# Exploring a minibinder's interface with a thioesterase domain

The starting design is a 78-residue minibinder against a thioesterase domain-containing protein from Planctomycetota. All structures and binding outcomes here are computed, not measured.

Target: MPPSRAPNGVYRKNIPIRFADVDFARILYFPRQFHFLHITMEDFFREVLDIPYSVMLKTDRIGFPTVHLDADFLVPQEFGDEVEIAMRVVEIGKSKVVFGYEVLNKGKVAARCTQTTVAVDPEKWKSIELPGKYRAALEKVKALAGGGKK

Starting design: MYISFDMEARVGGEEYRMRFEIPPDSDWMHAQEAAFRSMDAFYEIARGHDHMRMRFSRRMEDEDDDFFDEDADEEEHQ

Here is the predicted structure of the unmutated complex.
Amino acid sequence: MPPSRAPNGVYRKNIPIRFADVDFARILYFPRQFHFLHITMEDFFREVLDIPYSVMLKTDRIGFPTVHLDADFLVPQEFGDEVEIAMRVVEIGKSKVVFGYEVLNKGKVAARCTQTTVAVDPEKWKSIELPGKYRAALEKVKALAGGGKK
Amino acid sequence: MYISFDMEARVGGEEYRMRFEIPPDSDWMHAQEAAFRSMDAFYEIARGHDHMRMRFSRRMEDEDDDFFDEDADEEEHQ
């Protein structure tokens, strides 16, 4: 059983803002933010939950589509900056899993996102109860974020 | 499936808002392209924003998607 890669329940990933990511003003084109959040989520599943995203979709036949997303863009992210995405599990329901993201740039929160996902059967596109393997892994990470509450 | 995009931006003391909704029985591919173009056009106005907010929502067709109320009690303290 691999050790946790989310100390204190926070998974962190550094991403450089590249020329391909910015508009003519050299500022991050805002849809690229969600691309970075998605790859962070895939990496979280692989590195923290020990469930590669491909195994989840192809073998387990489970998806976590976003059903609600609320994002704030507060401070520019510019070409050449390196941002840190901090991801945590906020809430776990019967079928719902809520993730929270903060994007840090130069010591400031440049963006914040709350993402509500629902476990589904991807072939039927219908919600399912969060399977036990996923619940156990997500609860373990969420418990680490409870500020020592155990 | 019902899908909505909602964008708000404050630029130089002015507030701008756009909402785009895609009905469940629409031609999804054409509606998606129109939604993307609308978001791009909005971003051209919002480029120098002091703050921009985006919300996305989608409702699954299985009408029993009341996921939020069942989970609120456990986490309301802290």

The binder's third strand pairs with a target strand through backbone hydrogen bonds to V67, L69, A71 and F73. Its helix rests against target Y29 and F30, and binder R47 forms a salt bridge with target D23. Each step mutates the running best, and only improvements are carried forward.

## Step 1: Y43H, R58A, F68Y

Against the starting design, the predicted advantage goes to this variant, which becomes the running best. Binder H43 keeps tyrosine's packing against target Y29 and F30, but trades a hydrogen bond to the L28 backbone for bonds to D23 and the F30 backbone. Binder A58 gives up a bond to target T66 while staying paired with V67, which binder Y68 now touches. The pose also shifts, so no single mutation earns the credit.

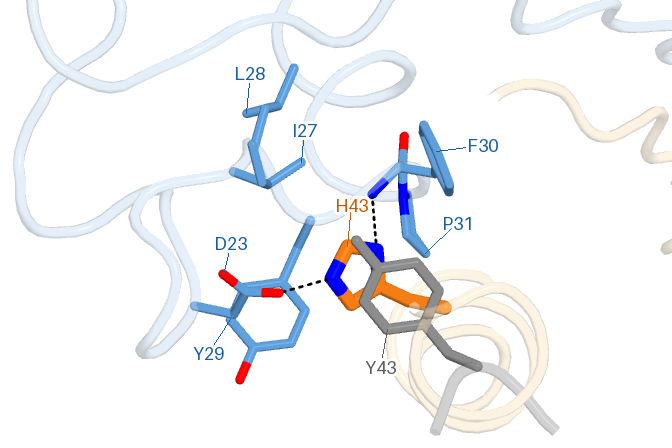
Y43H, with the old side chain gray, the new one orange, and target residues including D23, Y29 and F30 blue. Each close-up shows one of several predicted models, with close polar atoms joined by dashes; the text counts only contacts that most of the models share.

## Step 2: M1F, W28T, D40H

With these mutations, the binder is predicted to hold the target less firmly. Threonine loses binder W28's packing against target P65 and W125. That loss may outweigh the new contacts of binder F1 with target W125 and of binder H40 with target Y29 and P31.

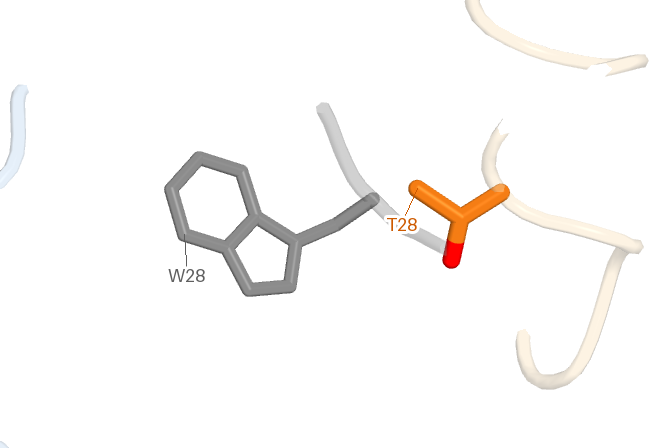
W28T, with the old binder overlaid on the new pose.

## Step 3: F56H, D65W, F67H

Introduced together, these are a predicted setback for binding. Binder H56 keeps the strand pairing but leaves target T66 for L69, perhaps a poor setting for a polar ring. Binder W65 reaches target V118, W125 and S127, apparently without compensating, while binder H67 finds no lasting partner.

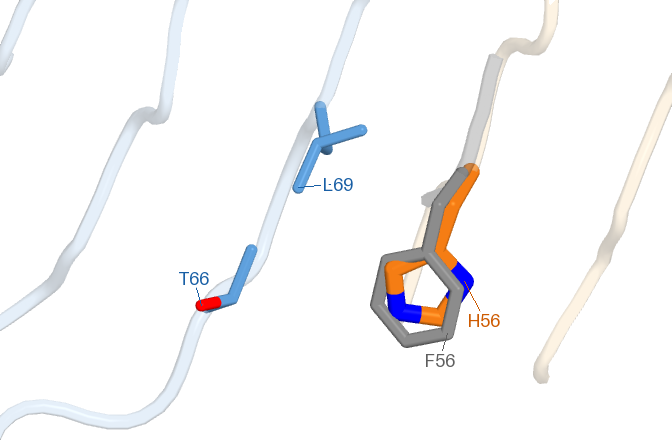
F56H beside target T66 and L69.

## Step 4: F36Y, M60I, F67S

This form is predicted to grip the target far less tightly. Binder F36 lies against target F34 and L69, whereas tyrosine only grazes P31, suggesting that its hydroxyl is unwelcome in that nonpolar patch. Binder I60 adds contacts with target P65, V67 and V120, a reminder that local gains need not improve the whole.

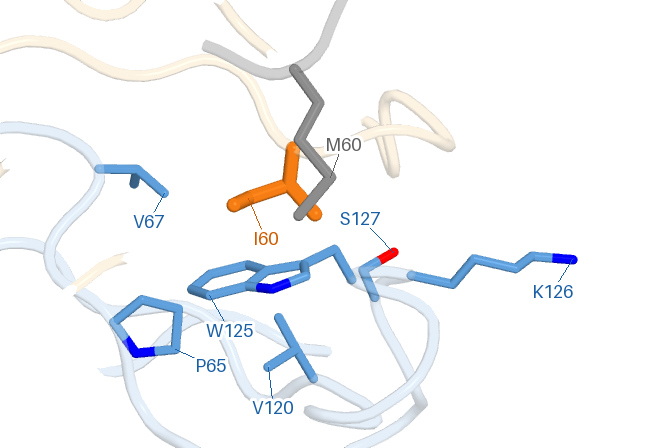
M60I among target P65, V67, V120, W125 and K126.

## Step 5: W28F, M29Y, E70Q

This variant's computed affinity roughly matches the running best, which stays. Binder F28 preserves the packing on target P65 and W125, and binder Y29 joins it there, giving up target L57. A smaller aromatic ring seems adequate at position 28, at least with this neighbour.

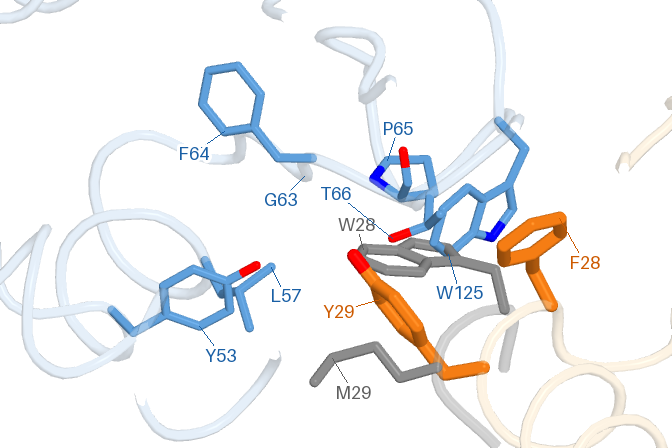
W28F and M29Y near target L57, P65 and W125.

## Step 6: F36M, D40N, R53N

Between this variant and the running best, the prediction strongly favors the running best. Binder N53 hydrogen-bonds to target D70, D72 and the A71 backbone. However, binder M36 abandons target F34 and L69 for P31, which binder N40 also touches. The missing ring is the likelier cause.

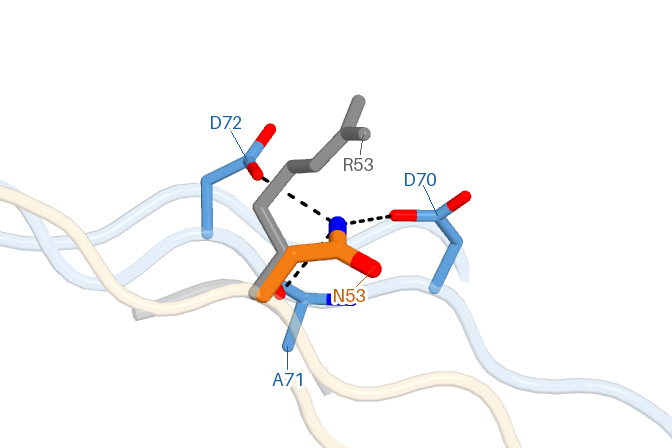
R53N beside target D70, A71 and D72.

## Step 7: Q32S, F56W, E70G

With these mutations, the modelled hold is much weaker. Serine, being shorter, loses binder Q32's hydrogen bond to the target T66 backbone. Binder W56 touches more of the target strand, yet binder W28 comes off target P65, so the larger ring may unsettle the helix.

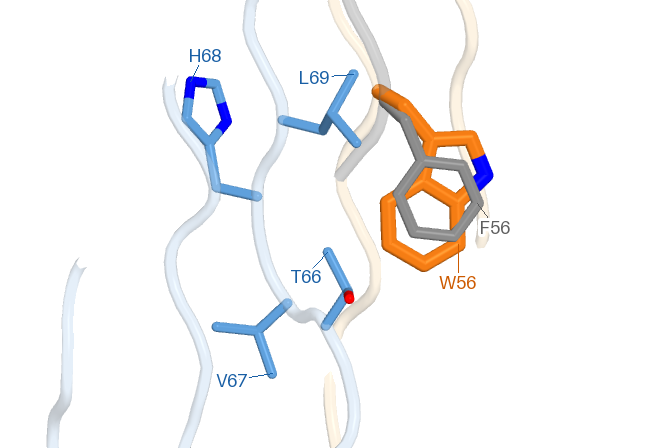
F56W along target T66, V67, H68 and L69.

## Step 8: F36W, A58E, D69N

In this binder, these mutations are a large predicted setback. Binder E58 keeps its backbone bond to target V67, and binder position 69 still has no stable contact. Suspicion falls on binder W36, which sits against target P31 instead of F34 and L69 and may be too bulky for the original site.

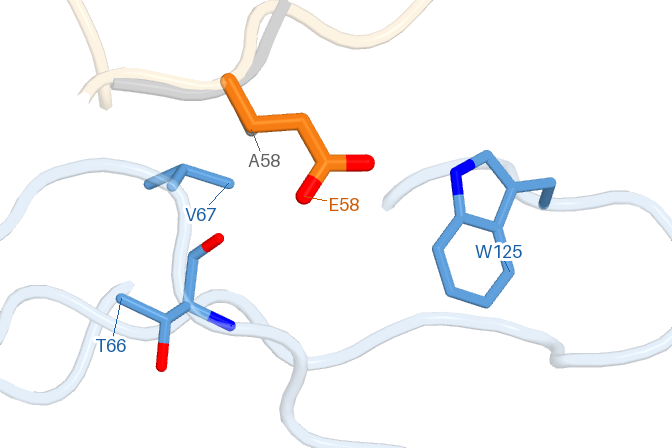
A58E near target T66, V67 and W125.

## Step 9: F36L, F56K, M60K

This form is expected to grip far less tightly. Binder L36 loses target F34 and L69, binder K56 loses target T66, and binder K60 loses target W125 and K126. Position 56 keeps its backbone pairing, which appears insufficient without the surrounding nonpolar packing.

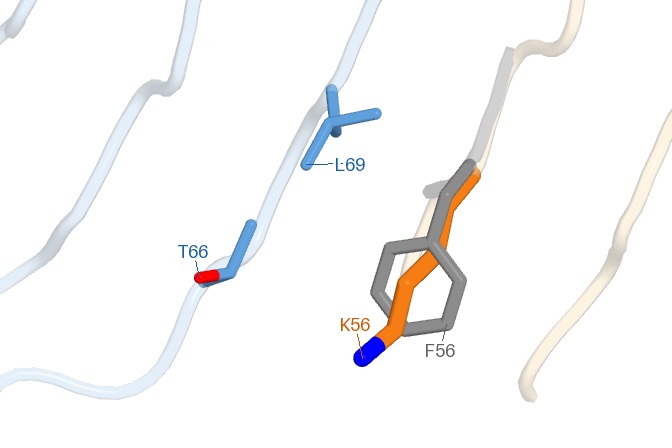
F56K beside target T66 and L69.

## Step 10: E33L, M54V, R55I

Predicted affinity increases for this variant, and it becomes the running best. Binder L33 packs against target H38, where glutamate had no lasting contact. Binder V54 retains target F30, F34 and F73, while binder I55 gives up a salt bridge to target D70. Valine and isoleucine favor strand geometry, so the gain could reflect a steadier strand, the new helix contact, or both.

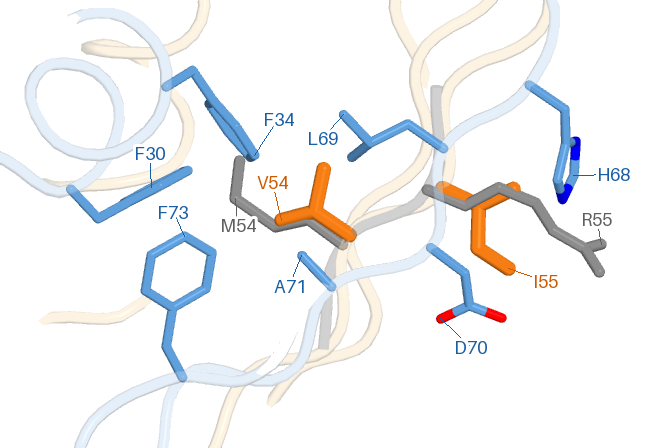
M54V and R55I with target F30, F34, H68, D70 and F73.

## Step 11: E15T, E21K, D71E

Against the running best, this variant is a predicted tie and is not kept. None of these binder positions engages the target steadily before or after, which probably explains why even a charge reversal matters little.

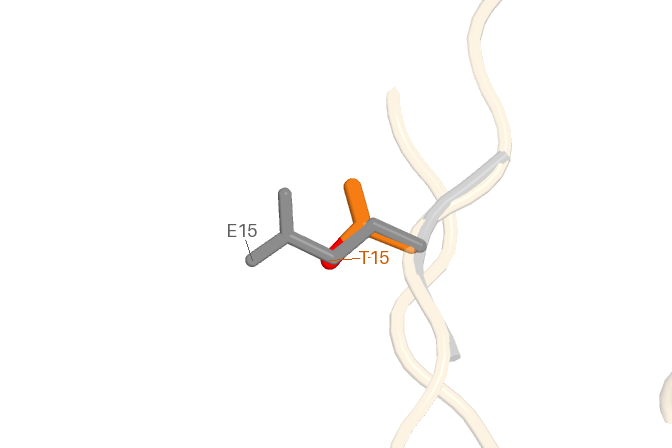
E15T, with no target residue near enough to show.

## Step 12: Q32D, F36Y, M52F

With these mutations, the binder is predicted to hold far less firmly. Binder F52 preserves methionine's contacts with target F30 and F73, so the trouble probably lies in the helix. Binder D32 loses the bond to target T66, and binder Y36 again leaves target F34 and L69 for P31.

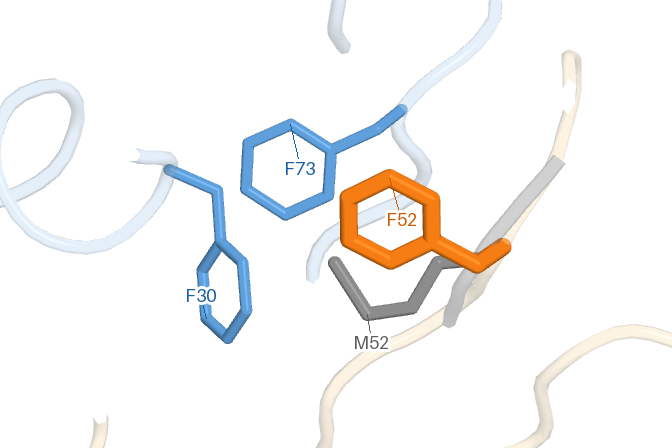
M52F beside target F30 and F73.

## Step 13: R47F, F56Y, E70M

Together, these are a major setback for computed binding. Binder F47 touches target A25 but cannot replace arginine's salt bridge to D23. Binder Y56 spreads along the target strand, while the pose shifts and binder W28 and M29 lose packing. Either the lost charge or the added hydroxyl could be responsible.

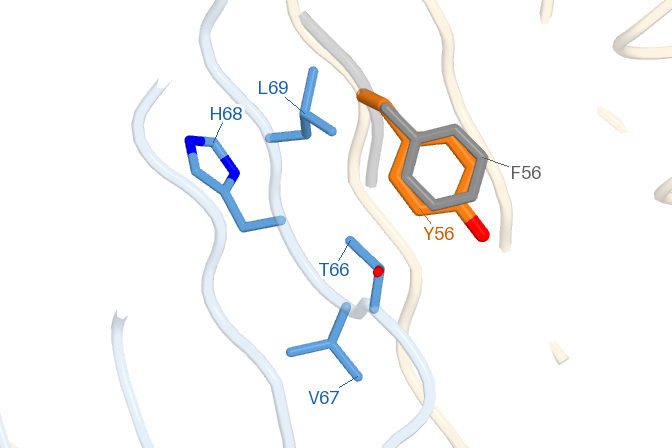
F56Y along target T66, V67, H68 and L69.

## Step 14: L33Y, M39F, E44N

This form grips less tightly in the prediction. Binder F39 covers the same target residues as methionine (F30, P31 and F34), and position 44 had little contact to lose. Binder Y33 loses target H38, consistent with leucine being useful there.

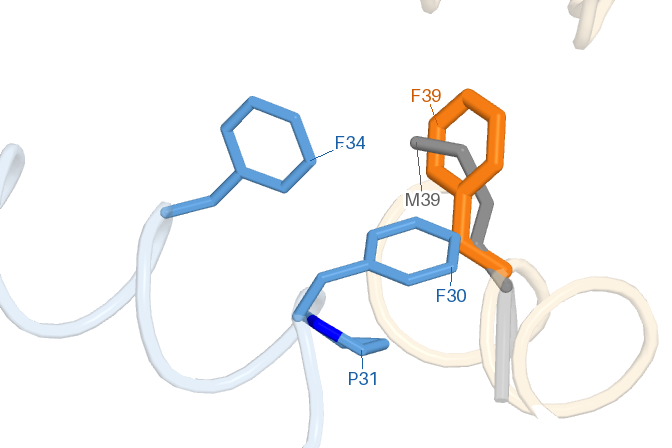
M39F beside target F30, P31 and F34.

## Step 15: F36W, M60N, E70K

This variant's predicted affinity falls far below the running best. Binder W36 again exchanges target F34 and L69 for P31, and the binder's polar N60 loses target W125. Losing nonpolar packing at both sites plausibly explains the drop.

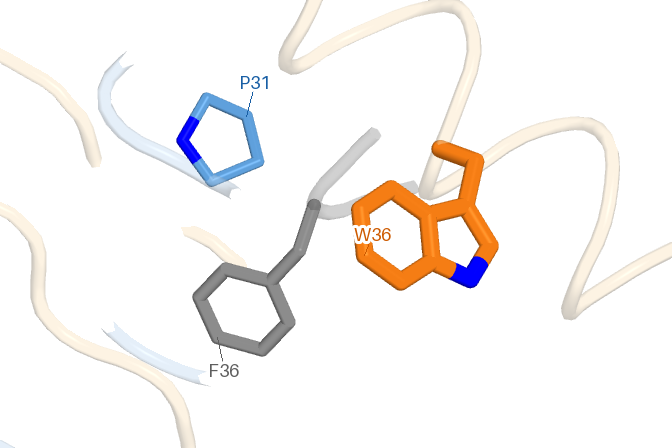
F36W near target P31, with the old binder overlaid on the new pose.

## Step 16: E44L, D50N, F56W

Against this variant, the running best has a large predicted advantage. The variant cannot be placed reliably on the target, so contacts offer no explanation. Binder E44 and D50 were only marginally involved, making F56W a reasonable but unproven suspect.

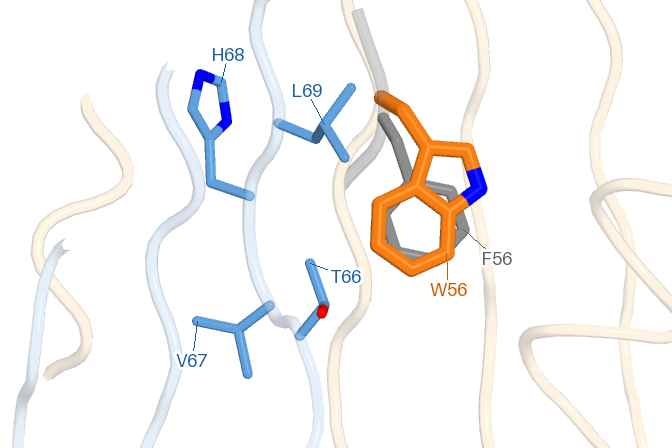
F56W with target T66, V67, H68 and L69.

## Step 17: M29V, M52L, R53N

With these mutations, the binder is predicted to hold about as firmly, and the running best stays. Binder V29 loses packing on target L57, G63 and P122, while binder L52 keeps target F30 and F73. Binder N53 replaces the salt bridge to target D70 with hydrogen bonds. Its tolerance here strengthens the case against F36M in step 6.

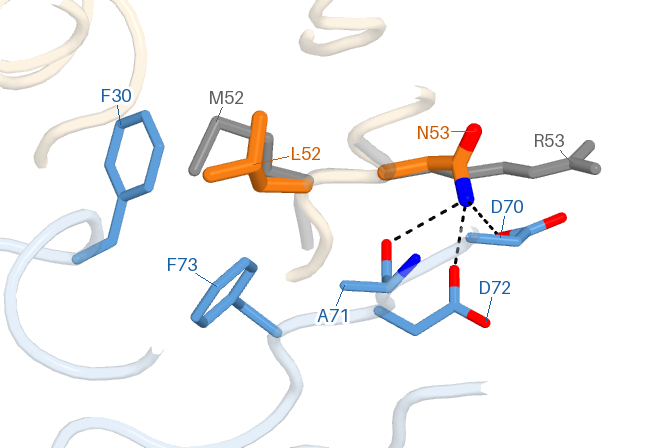
M52L and R53N near target F30, D70, D72 and F73.

## Step 18: F56L, S57E, D65T

This form is predicted to grip far less tightly. Binder L56 loses target T66, and binder T65 loses the salt bridge to target K126, though binder E57 still hydrogen-bonds to target H68. Being nonpolar may not be enough at position 56.

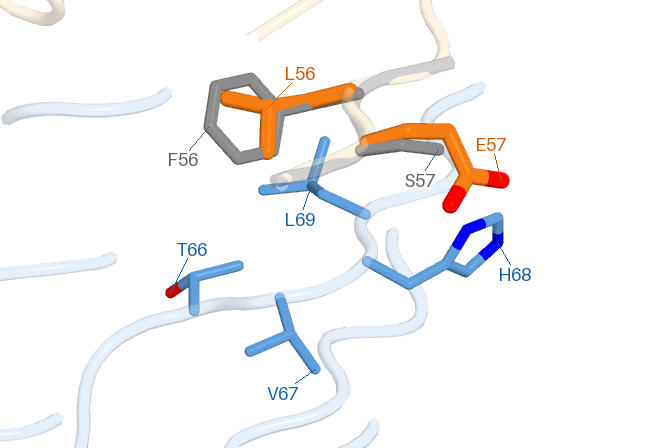
F56L and S57E along target T66, V67, H68 and L69.

## The resulting design

The overall best is the step 10 design, carrying E33L, Y43H, M54V, R55I, R58A and F68Y. It is predicted to bind far better than the start, with a confidently modelled interface.

Final design: MYISFDMEARVGGEEYRMRFEIPPDSDWMHAQLAAFRSMDAFHEIARGHDHMRVIFSARMEDEDDDFYDEDADEEEHQ

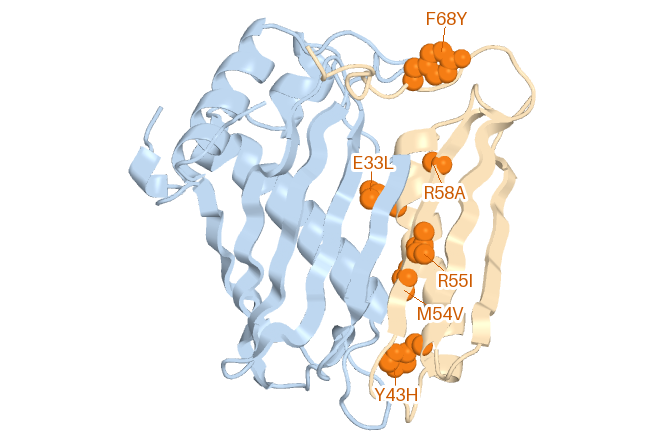
The final complex, with the target pale blue, the binder pale orange, and side chains that differ from the start as orange spheres.

## What this target wants

The predictions favor a binder strand paired along target V67 to F73, with a helix covering the neighbouring nonpolar surface. Because mutations came in groups, individual preferences are inferences.

The clearest is phenylalanine at binder position 36, against target F34 and L69, and at binder position 56, against target T66. Every variant replacing either fares worse, even with another aromatic ring.

The predictions also favor an aromatic at binder 28 for target P65 and W125, leucine at 33 for target H38, and nonpolar side chains at 52 and 54 for target F30 and F73. Polar contacts that appear worth keeping link binder Q32 to the target T66 backbone, and binder H43 and R47 to target D23. Binder positions 29 and 53 seem more forgiving. The predictions argue against polar replacements that strip away packing, and against adding bulk for new contacts at the expense of established ones.